A phenylalanine on a helix of the target, a GAF domain-containing protein from Photobacterium, marked the place where the CDR2 and CDR3 loops of a designed nanobody converged. A histidine and an arginine preceded it in the chain, and a strand and neighbouring loops completed the site. All structures and binding effects described here were inferred by computation, and none was observed in an experiment.

Target sequence: MHTEYSESENVIRRLNEIAQLYDKGFDAQMNALIQLGLERFNLDIGILAQVEGDTYTIRHCICPEHMPLMPGNQFEFGMTYCAVTCESNGVVAVEHVGNSDILGSHPAYRHFGLESYIAIPIHVGGVTWGTLNFSSPAPYPRAFKDIDTDTLQLMASWIETELVRRMQENER

Starting nanobody: QLQLVESGGGLVQAGGSMRLSCAASGSFGDYLMGWHRQAPGKQRELVAAIRGGFLIYDDSVKGRFTISRDNTKNTVYLQMNSLKVEDTAVYYCARQPSLFSPDAYWGQGTQVTVSS

The predicted pose of the binder on its target:
């Protein structure tokens, strides 16, 4: 007996609800979207970050209390997993970074201490704007599946469209 | 047991400078050392952190604050220039294996008050 919506159906419903937050501002929309991603992926840390030259700047995040990371915190881009994500041209999904050939030797592993990571570049006007990422200090308890990466792609496309929409309205 | 002791806080006028120090009772060799701050009614936030060549700054302090360390004295410093009233907070020193580790050691904090 199936009495529940699929995870994909739930994400679509929540994205429609987030669209209704337009008048509350982009910050409110991103907080709700990041919360949706943390729930969908069952991960601890969600970040929307912008990359400008060599600087990685947190624009929106939800983090555990013991890590009072805030919007505006800046890191060297090459010292983040996001450098790998932007170069990959797609979704990066790693269940256990310590065992990964891609990320396990990256300096970010040592500096940040994140064992699970799923992320995607955000593009505006064909140019990398930044990344959407979710992570935890603990390894992921299962393999990431195509439905997980498809869900992240949907979220990224939604953000990209909303960024363009808001930029165009501010210009008017 | 490892202890971190902050010093150098106090009252300073806006535009002024102040240097905070954090002395460790043991080696902090290959750990991430950081300064965090907590203003009244706000959550604790990362100000700056250092491990070798790896540096983190909050954008509100970048260009005004400089974190540095002296491994021979097991001491980390925060040089704060061009201070603003919004920099008023309790400043905490932290030692962590990594940025997101729950296994942080914290100092007791030192008050910084910037008057207009």
């Amino acid at each position: 007996m199936h009495t529940e919506y699929s995870e994909s159906e739930n994400v679509i419903r929540r994205l429609n609800e987030i669209a209704q937050l337009y008048d509350k501002g982009f910050d409110a929309q991103m907080n709700a979207l990041i919360q949706l991603g943390l729930e969908r992926f069952n991960l601890d840390i969600g970040i929307l970050a912008q990359v400008e030259g060599d600087t990685y700047t947190i624009r929106h995040c939800i983090c555990p209390e013991h890590m009072p990371l805030m919007p505006g915190n800046q890191f060297e881009f090459g010292m983040t997993y996001c450098a790998v994500t932007c170069e990959s041209n797609g979704v990066v999904a790693v269940e256990h970074v310590g065992n990964s050939d891609i990320l396990g030797s990256h300096p970010a592993y040592r500096h940040f201490g994140l064992e699970s990571y799923i992320a995607i570049p955000i593009h505006v006007g064909g140019v990398t704007w930044g990344t959407l990422n979710f992570s935890s200090p603990a390894p992921y308890p299962r393999a990431f599946k195509d439905i997980d990466t498809d869900t992240l792609q949907l979220m990224a496309s939604w953000i990209e469209t909303e960024l363009v929409r808001r930029m165009q309205e501010n210009e008017r | 047991q490892l202890q971190l002791v902050e010093s150098g806080g106090g009252l300073v006028q806006a535009g002024g400078s102040m240097r905070l120090s954090c002395a460790a009772s043991g080696s902090f060799g290959d750990y991430l050392m950081g300064w965090h701050r907590q203003a009244p009614g706000k959550q604790r936030e990362l100000v700056a952190a250092i491990r070798g060549g790896f540096l983190i700054y909050d954008d509100s302090v970048k260009g005004r604050f400089t974190i540095s360390r002296d491994n021979t004295k097991n001491t980390v410093y925060l040089q704060m220039n061009s201070l603003k009233v919004e920099d008023t907070a309790v400043y905490y020193c932290a030692r962590q294996p990594s940025l997101f580790s729950p296994d942080a050691y914290w100092g007791q904090g030192t008050q910084v008050t910037v008057s207009s």

Residues were numbered sequentially along each chain, without an antibody numbering scheme, making those three target residues Phe112, His111 and Arg110. Each mutant was made from, and compared with, the best design to that point, called the working design.

## Mutant 1: D30Y

D30Y, in CDR1, was predicted to bind more weakly than the starting nanobody. Asp30 had formed a salt bridge with the target's Arg110, whereas the tyrosine mutant could not be placed reliably. Loss of the negative charge was the likely cause.

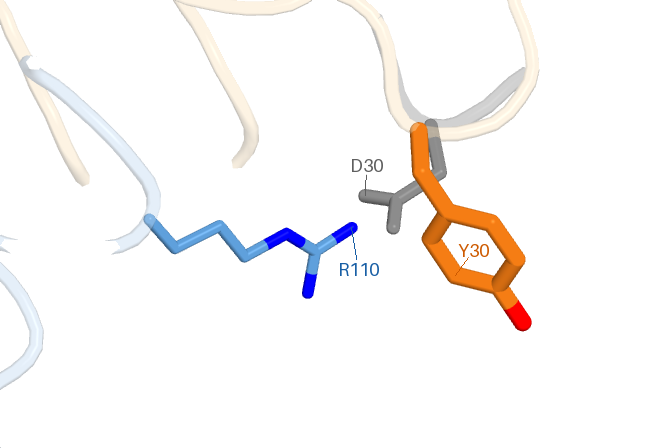
D30Y beside target Arg110, with the old side chain in gray, the new one in orange and the target in blue. Here and below, any dashes link polar atoms that lie close in one sampled model; the description keeps to bonds found in a majority of the models.

## Mutant 2: F54I

The CDR2 mutation F54I brought a large predicted loss. Phe54 had rested against Met79, His111 and Phe112 of the target, and no dependable binding geometry emerged with isoleucine. A shorter, β-branched side chain probably could not cover the surface reached by the flat ring.

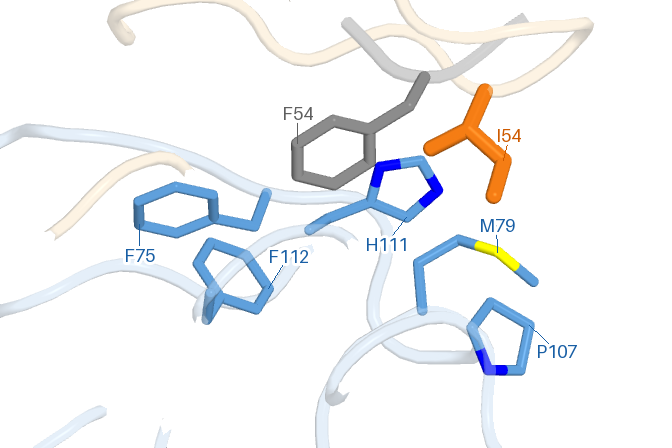
F54I with target Phe75, Met79, Pro107, His111 and Phe112.

## Mutant 3: F54L

With F54L, predicted binding was also sharply reduced. The ring's contacts again gave way to an uncertain placement. Leucine is hydrophobic without being β-branched, so the two aliphatic mutants together pointed to a need for the ring's shape or aromatic character.

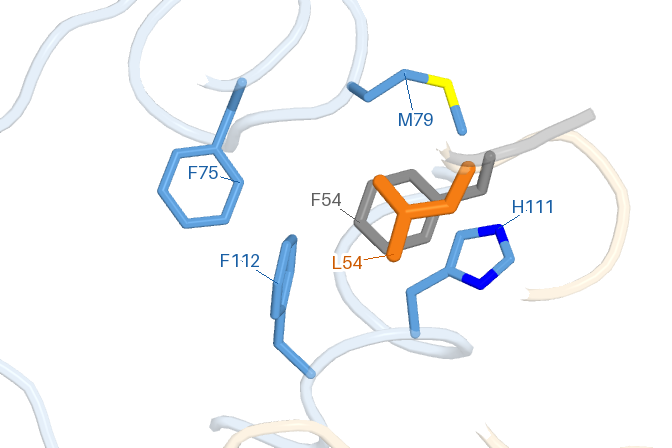
F54L with target Phe75, Met79, His111 and Phe112.

## Mutant 4: L99M

L99M, in CDR3, was inferior by the score. Leu99 had lain against the target's Phe75 and Phe112 while making a main-chain hydrogen bond with His111. How the methionine mutant sat was unclear, but its flexible, unbranched side chain may have filled this aromatic niche less snugly.

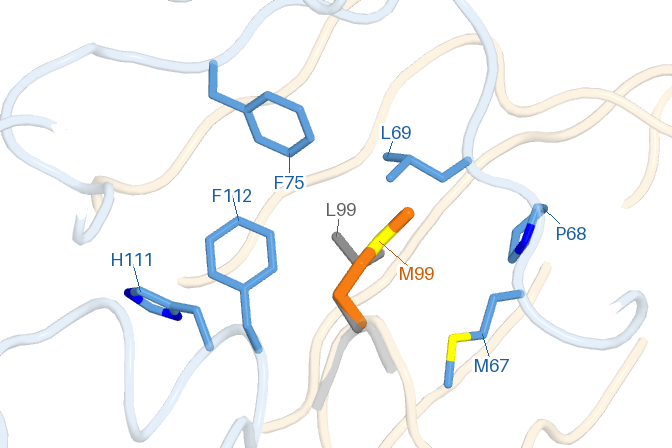
L99M with target Met67, Pro68, Leu69, Phe75, His111 and Phe112.

## Mutant 5: S98P

S98P was predicted to destabilize the complex severely. Ser98 of CDR3 had touched the target's Phe112, and the mutant had no well-defined bound arrangement. Proline restricts the backbone and removes an amide hydrogen, which may have distorted the loop just where the binder's Leu99 and Phe100 bonded to the target's main chain.

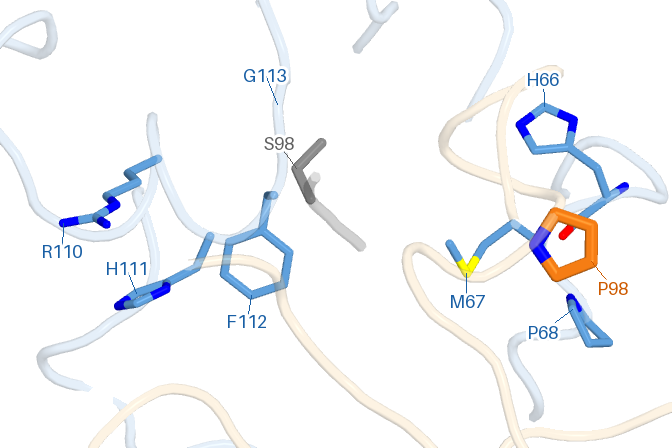
S98P superimposed on the earlier design's pose, with target His66 to Pro68 and Arg110 to Gly113.

## Mutant 6: G53D

G53D, in CDR2, was predicted to bind more tightly and became the working design. Neither glycine nor aspartate made a lasting contact with the target, and elsewhere the binder's Pro102 eased away from target His66. The contacts did not explain the gain.

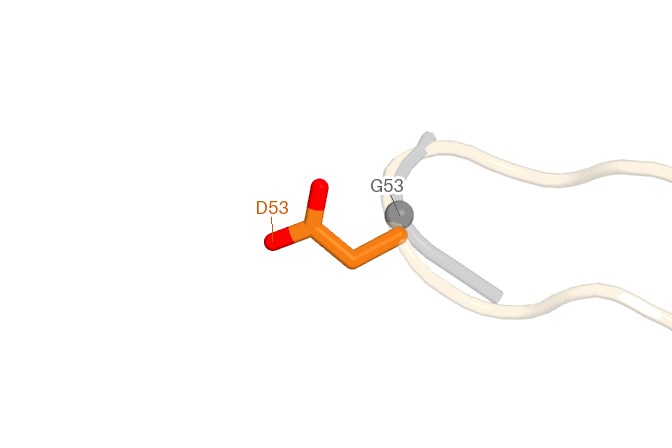
G53D, with no target residue near enough to be drawn.

## Mutant 7: F54Y

Predicted binding was greatly reduced by F54Y. In the working design, Phe54 nestled among the target's Phe75, Met79, His111 and Phe112, but the tyrosine mutant could not be positioned with confidence. Since the ring was retained, the added hydroxyl presumably lacked room or a hydrogen-bonding partner.

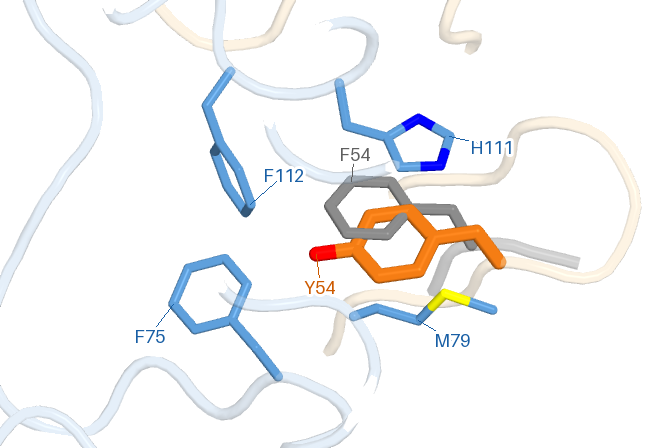
F54Y with target Phe75, Met79, His111 and Phe112.

## Mutant 8: F54Q

F54Q was far inferior by the score. Glutamine offered a polar amide to the largely nonpolar patch that had held Phe54, and its placement was unresolved. Taken together, the substitutions here suggested that the patch required a side chain both flat and nonpolar.

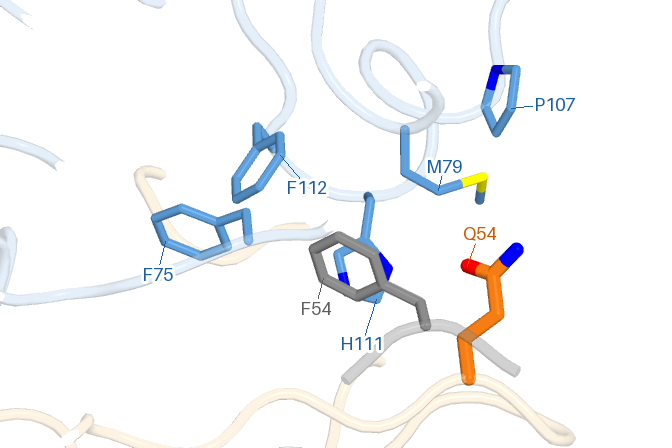
F54Q with target Phe75, Met79, Pro107, His111 and Phe112.

## Mutant 9: P102L

The CDR3 mutation P102L gave a predicted loss. Pro102 had only grazed the target's His66, and leucine lay more fully against it, so the contacts alone did not account for the result. Proline's rigidity may have been worth more to the loop than the extra packing.

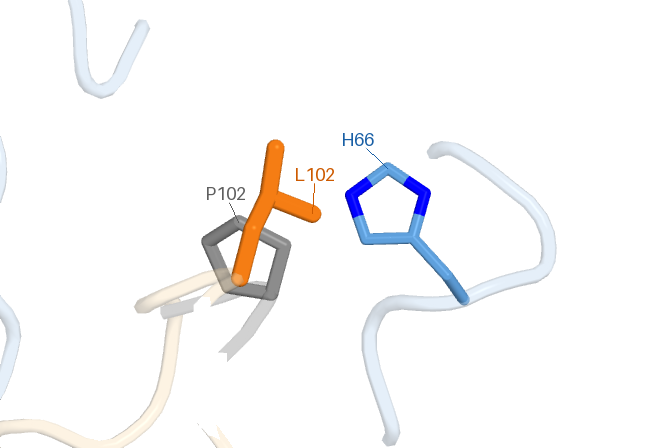
P102L beside target His66.

## Mutant 10: S98P

S98P, now in the design carrying Asp53, was predicted to bind much more weakly. As before, a serine resting on target Phe112 was exchanged for a proline with no trustworthy placement. The agreement between backgrounds was consistent with a local constraint on the CDR3 backbone.

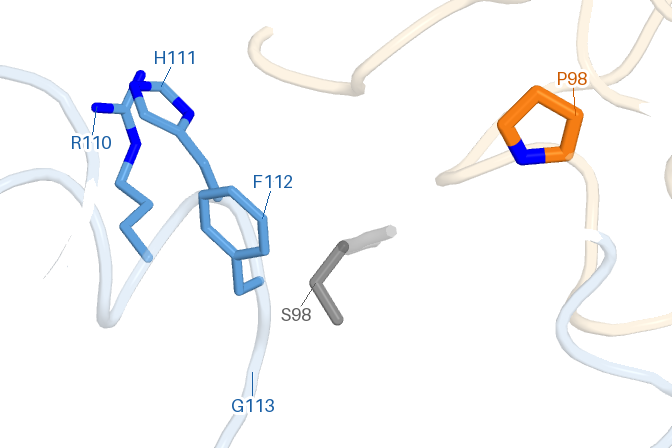
S98P superimposed on the earlier design's pose, with target Arg110, His111, Phe112 and Gly113.

## Mutant 11: R51Y

A large predicted loss followed R51Y in CDR2. Arg51 had lain along the target's Arg110 and His111, hydrogen-bonding to the backbone of the former and also to the latter. Tyrosine kept only the packing against His111. New contacts elsewhere, a hydrogen bond from Lys62 to target Thr55 and Pro102 against target His66, did not compensate. The arginine's bonds and fit apparently outweighed the cost of bringing two positive charges close together.

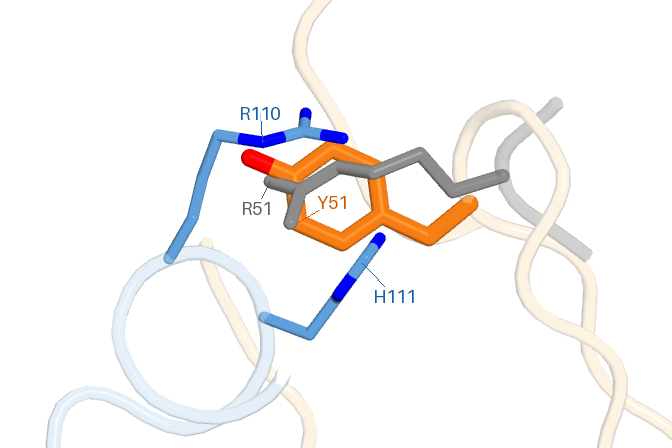
R51Y with target Arg110 and His111.

## Mutant 12: G52D

G52D was predicted to stabilize the complex, and it joined G53D in the working design. Gly52 of CDR2 had made no persistent contact, whereas aspartate formed a salt bridge with the target's Arg110. That pairing probably supplied the gain, and the carboxylate may also have eased the repulsion between Arg110 and the binder's Arg51.

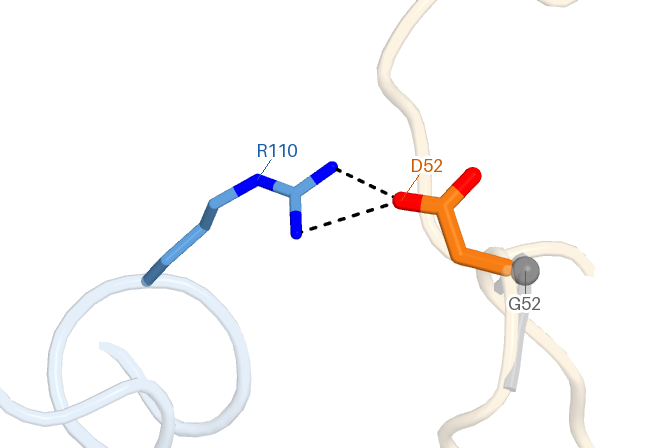
G52D beside target Arg110.

## Mutant 13: D30A

Predicted binding was reduced by D30A. The salt bridge from Asp30 to target Arg110 dwindled to a glancing contact from alanine. As with tyrosine at this position, the missing charge was the simplest explanation, and the newly added Asp52 seemed not to have made Asp30 redundant.

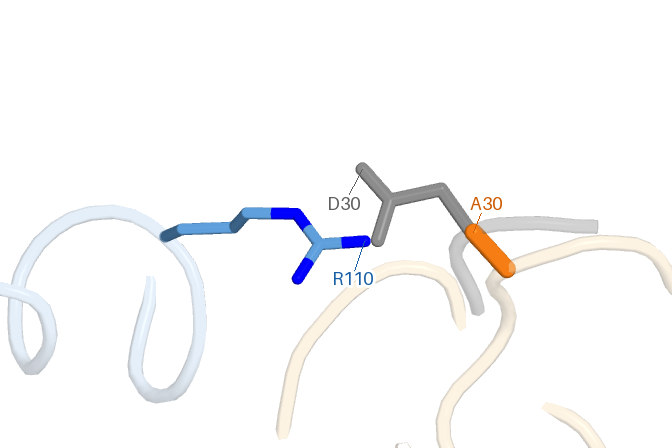
D30A beside target Arg110.

## Mutant 14: L32F

L32F, in CDR1, was predicted to destabilize the complex markedly. Leu32 had not engaged the target consistently. Phenylalanine reached target His111, and the binder's Pro102 settled against His66, but the main-chain hydrogen bond between binder Phe100 and target Phe112 disappeared. The larger ring may have made its contact by nudging CDR3 out of position.

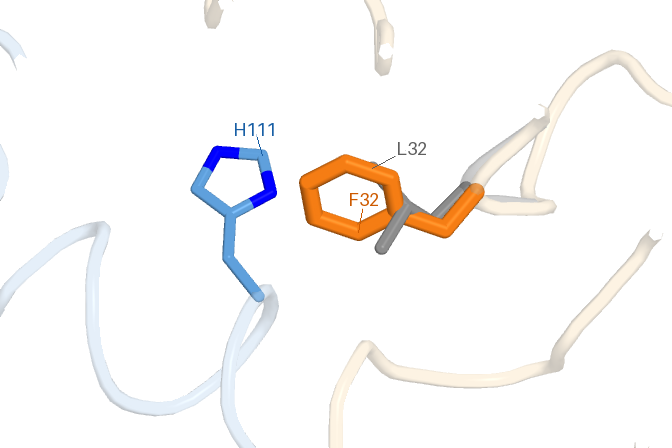
L32F beside target His111.

## Mutant 15: Q96R

The CDR3 mutation Q96R produced a predicted gain and was carried into the working design. Gln96 had lacked a regular partner, while arginine lay against the target's Pro68. No salt bridge appeared, so the benefit plausibly came from the reach and packing surface of the longer side chain.

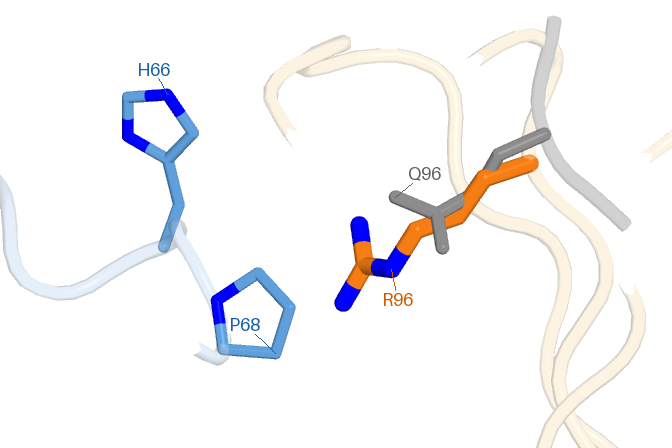
Q96R with target His66 and Pro68.

## Mutant 16: I56Y

I56Y, in CDR2, was predicted to bind far more weakly. Tyrosine preserved isoleucine's contact with target Phe75 and added a hydrogen bond to Asn73, and the binder's Leu46 came against target Pro68. However, the binder's Glu45 parted from target Met70, and its Phe54 from target Phe75 and Met79. The added bulk probably unseated Phe54, a cost that the new contacts could not repay.

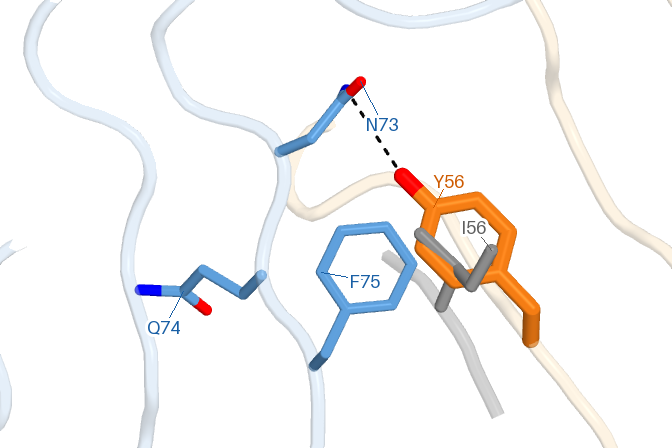
I56Y with target Asn73, Gln74 and Phe75.

## Mutant 17: D53F

D53F was inferior by the score, so Asp53 stayed. The aspartate had only brushed target Met79, and phenylalanine found no stable partner, leaving the contacts with little to say. Aspartate's advantage over both glycine and phenylalanine might have reflected loop conformation or longer-range electrostatics.

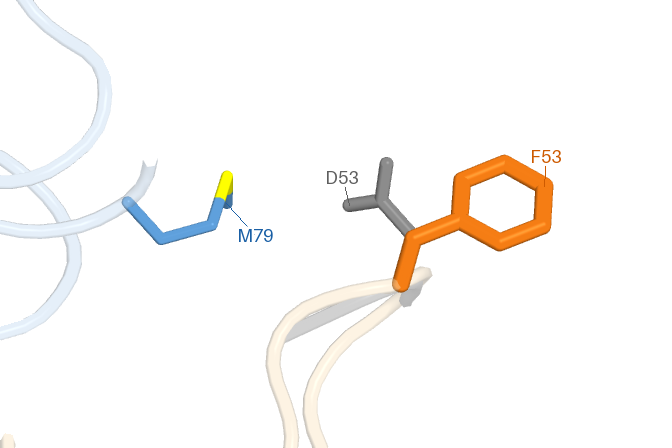
D53F beside target Met79.

## The final design

The best design overall was G52D+G53D+Q96R, which was predicted to bind far more tightly than the starting nanobody and had a confidently modelled interface.

Final sequence: QLQLVESGGGLVQAGGSMRLSCAASGSFGDYLMGWHRQAPGKQRELVAAIRDDFLIYDDSVKGRFTISRDNTKNTVYLQMNSLKVEDTAVYYCARRPSLFSPDAYWGQGTQVTVSS

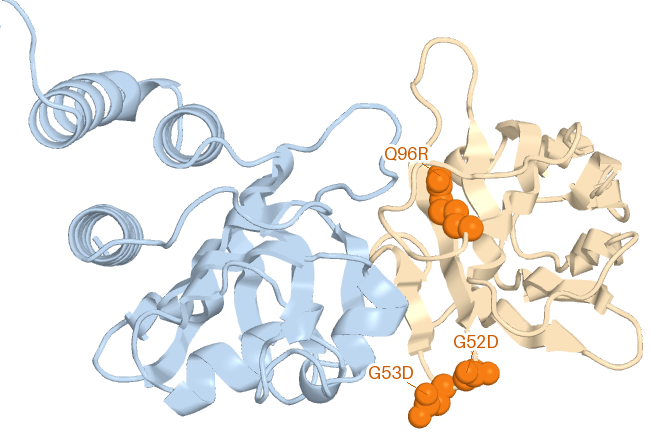
The whole final complex, with the target in pale blue, the binder in pale orange and the side chains of G52D+G53D+Q96R as orange spheres.

## What the target asked of a binder

The predictions favored a closely fitted nonpolar core around the target's Phe75, Met79, His111 and Phe112. On the binder, this meant phenylalanine at 54, where aliphatic, polar and hydroxylated replacements all fared much worse, supported by isoleucine at 56 and leucine at 99. The binder's Phe100 extended the core to target Ile45, Met67, Leu69 and Leu114, while its Tyr57, Asp58, Asp59 and Lys62 hydrogen-bonded to the target strand from Gly72 to Gln74. These latter positions were not varied, so their preferences remained untested.

Around the target's Arg110, the predictions favored aspartates at binder positions 30 and 52 for salt bridges, with arginine retained at 51 for packing and a hydrogen bond to the backbone. Aspartate was also preferred at 53, for reasons that stayed unclear, and arginine at 96 provided the reach to meet target Pro68.

The changes to avoid were proline at 98, leucine in place of proline at 102, removal of the charge at 30, and bulky aromatic residues at 32, 51 or 56. In these models, an added contact was no advantage when it came at the expense of the core's packing or the main-chain hydrogen bonds beside it.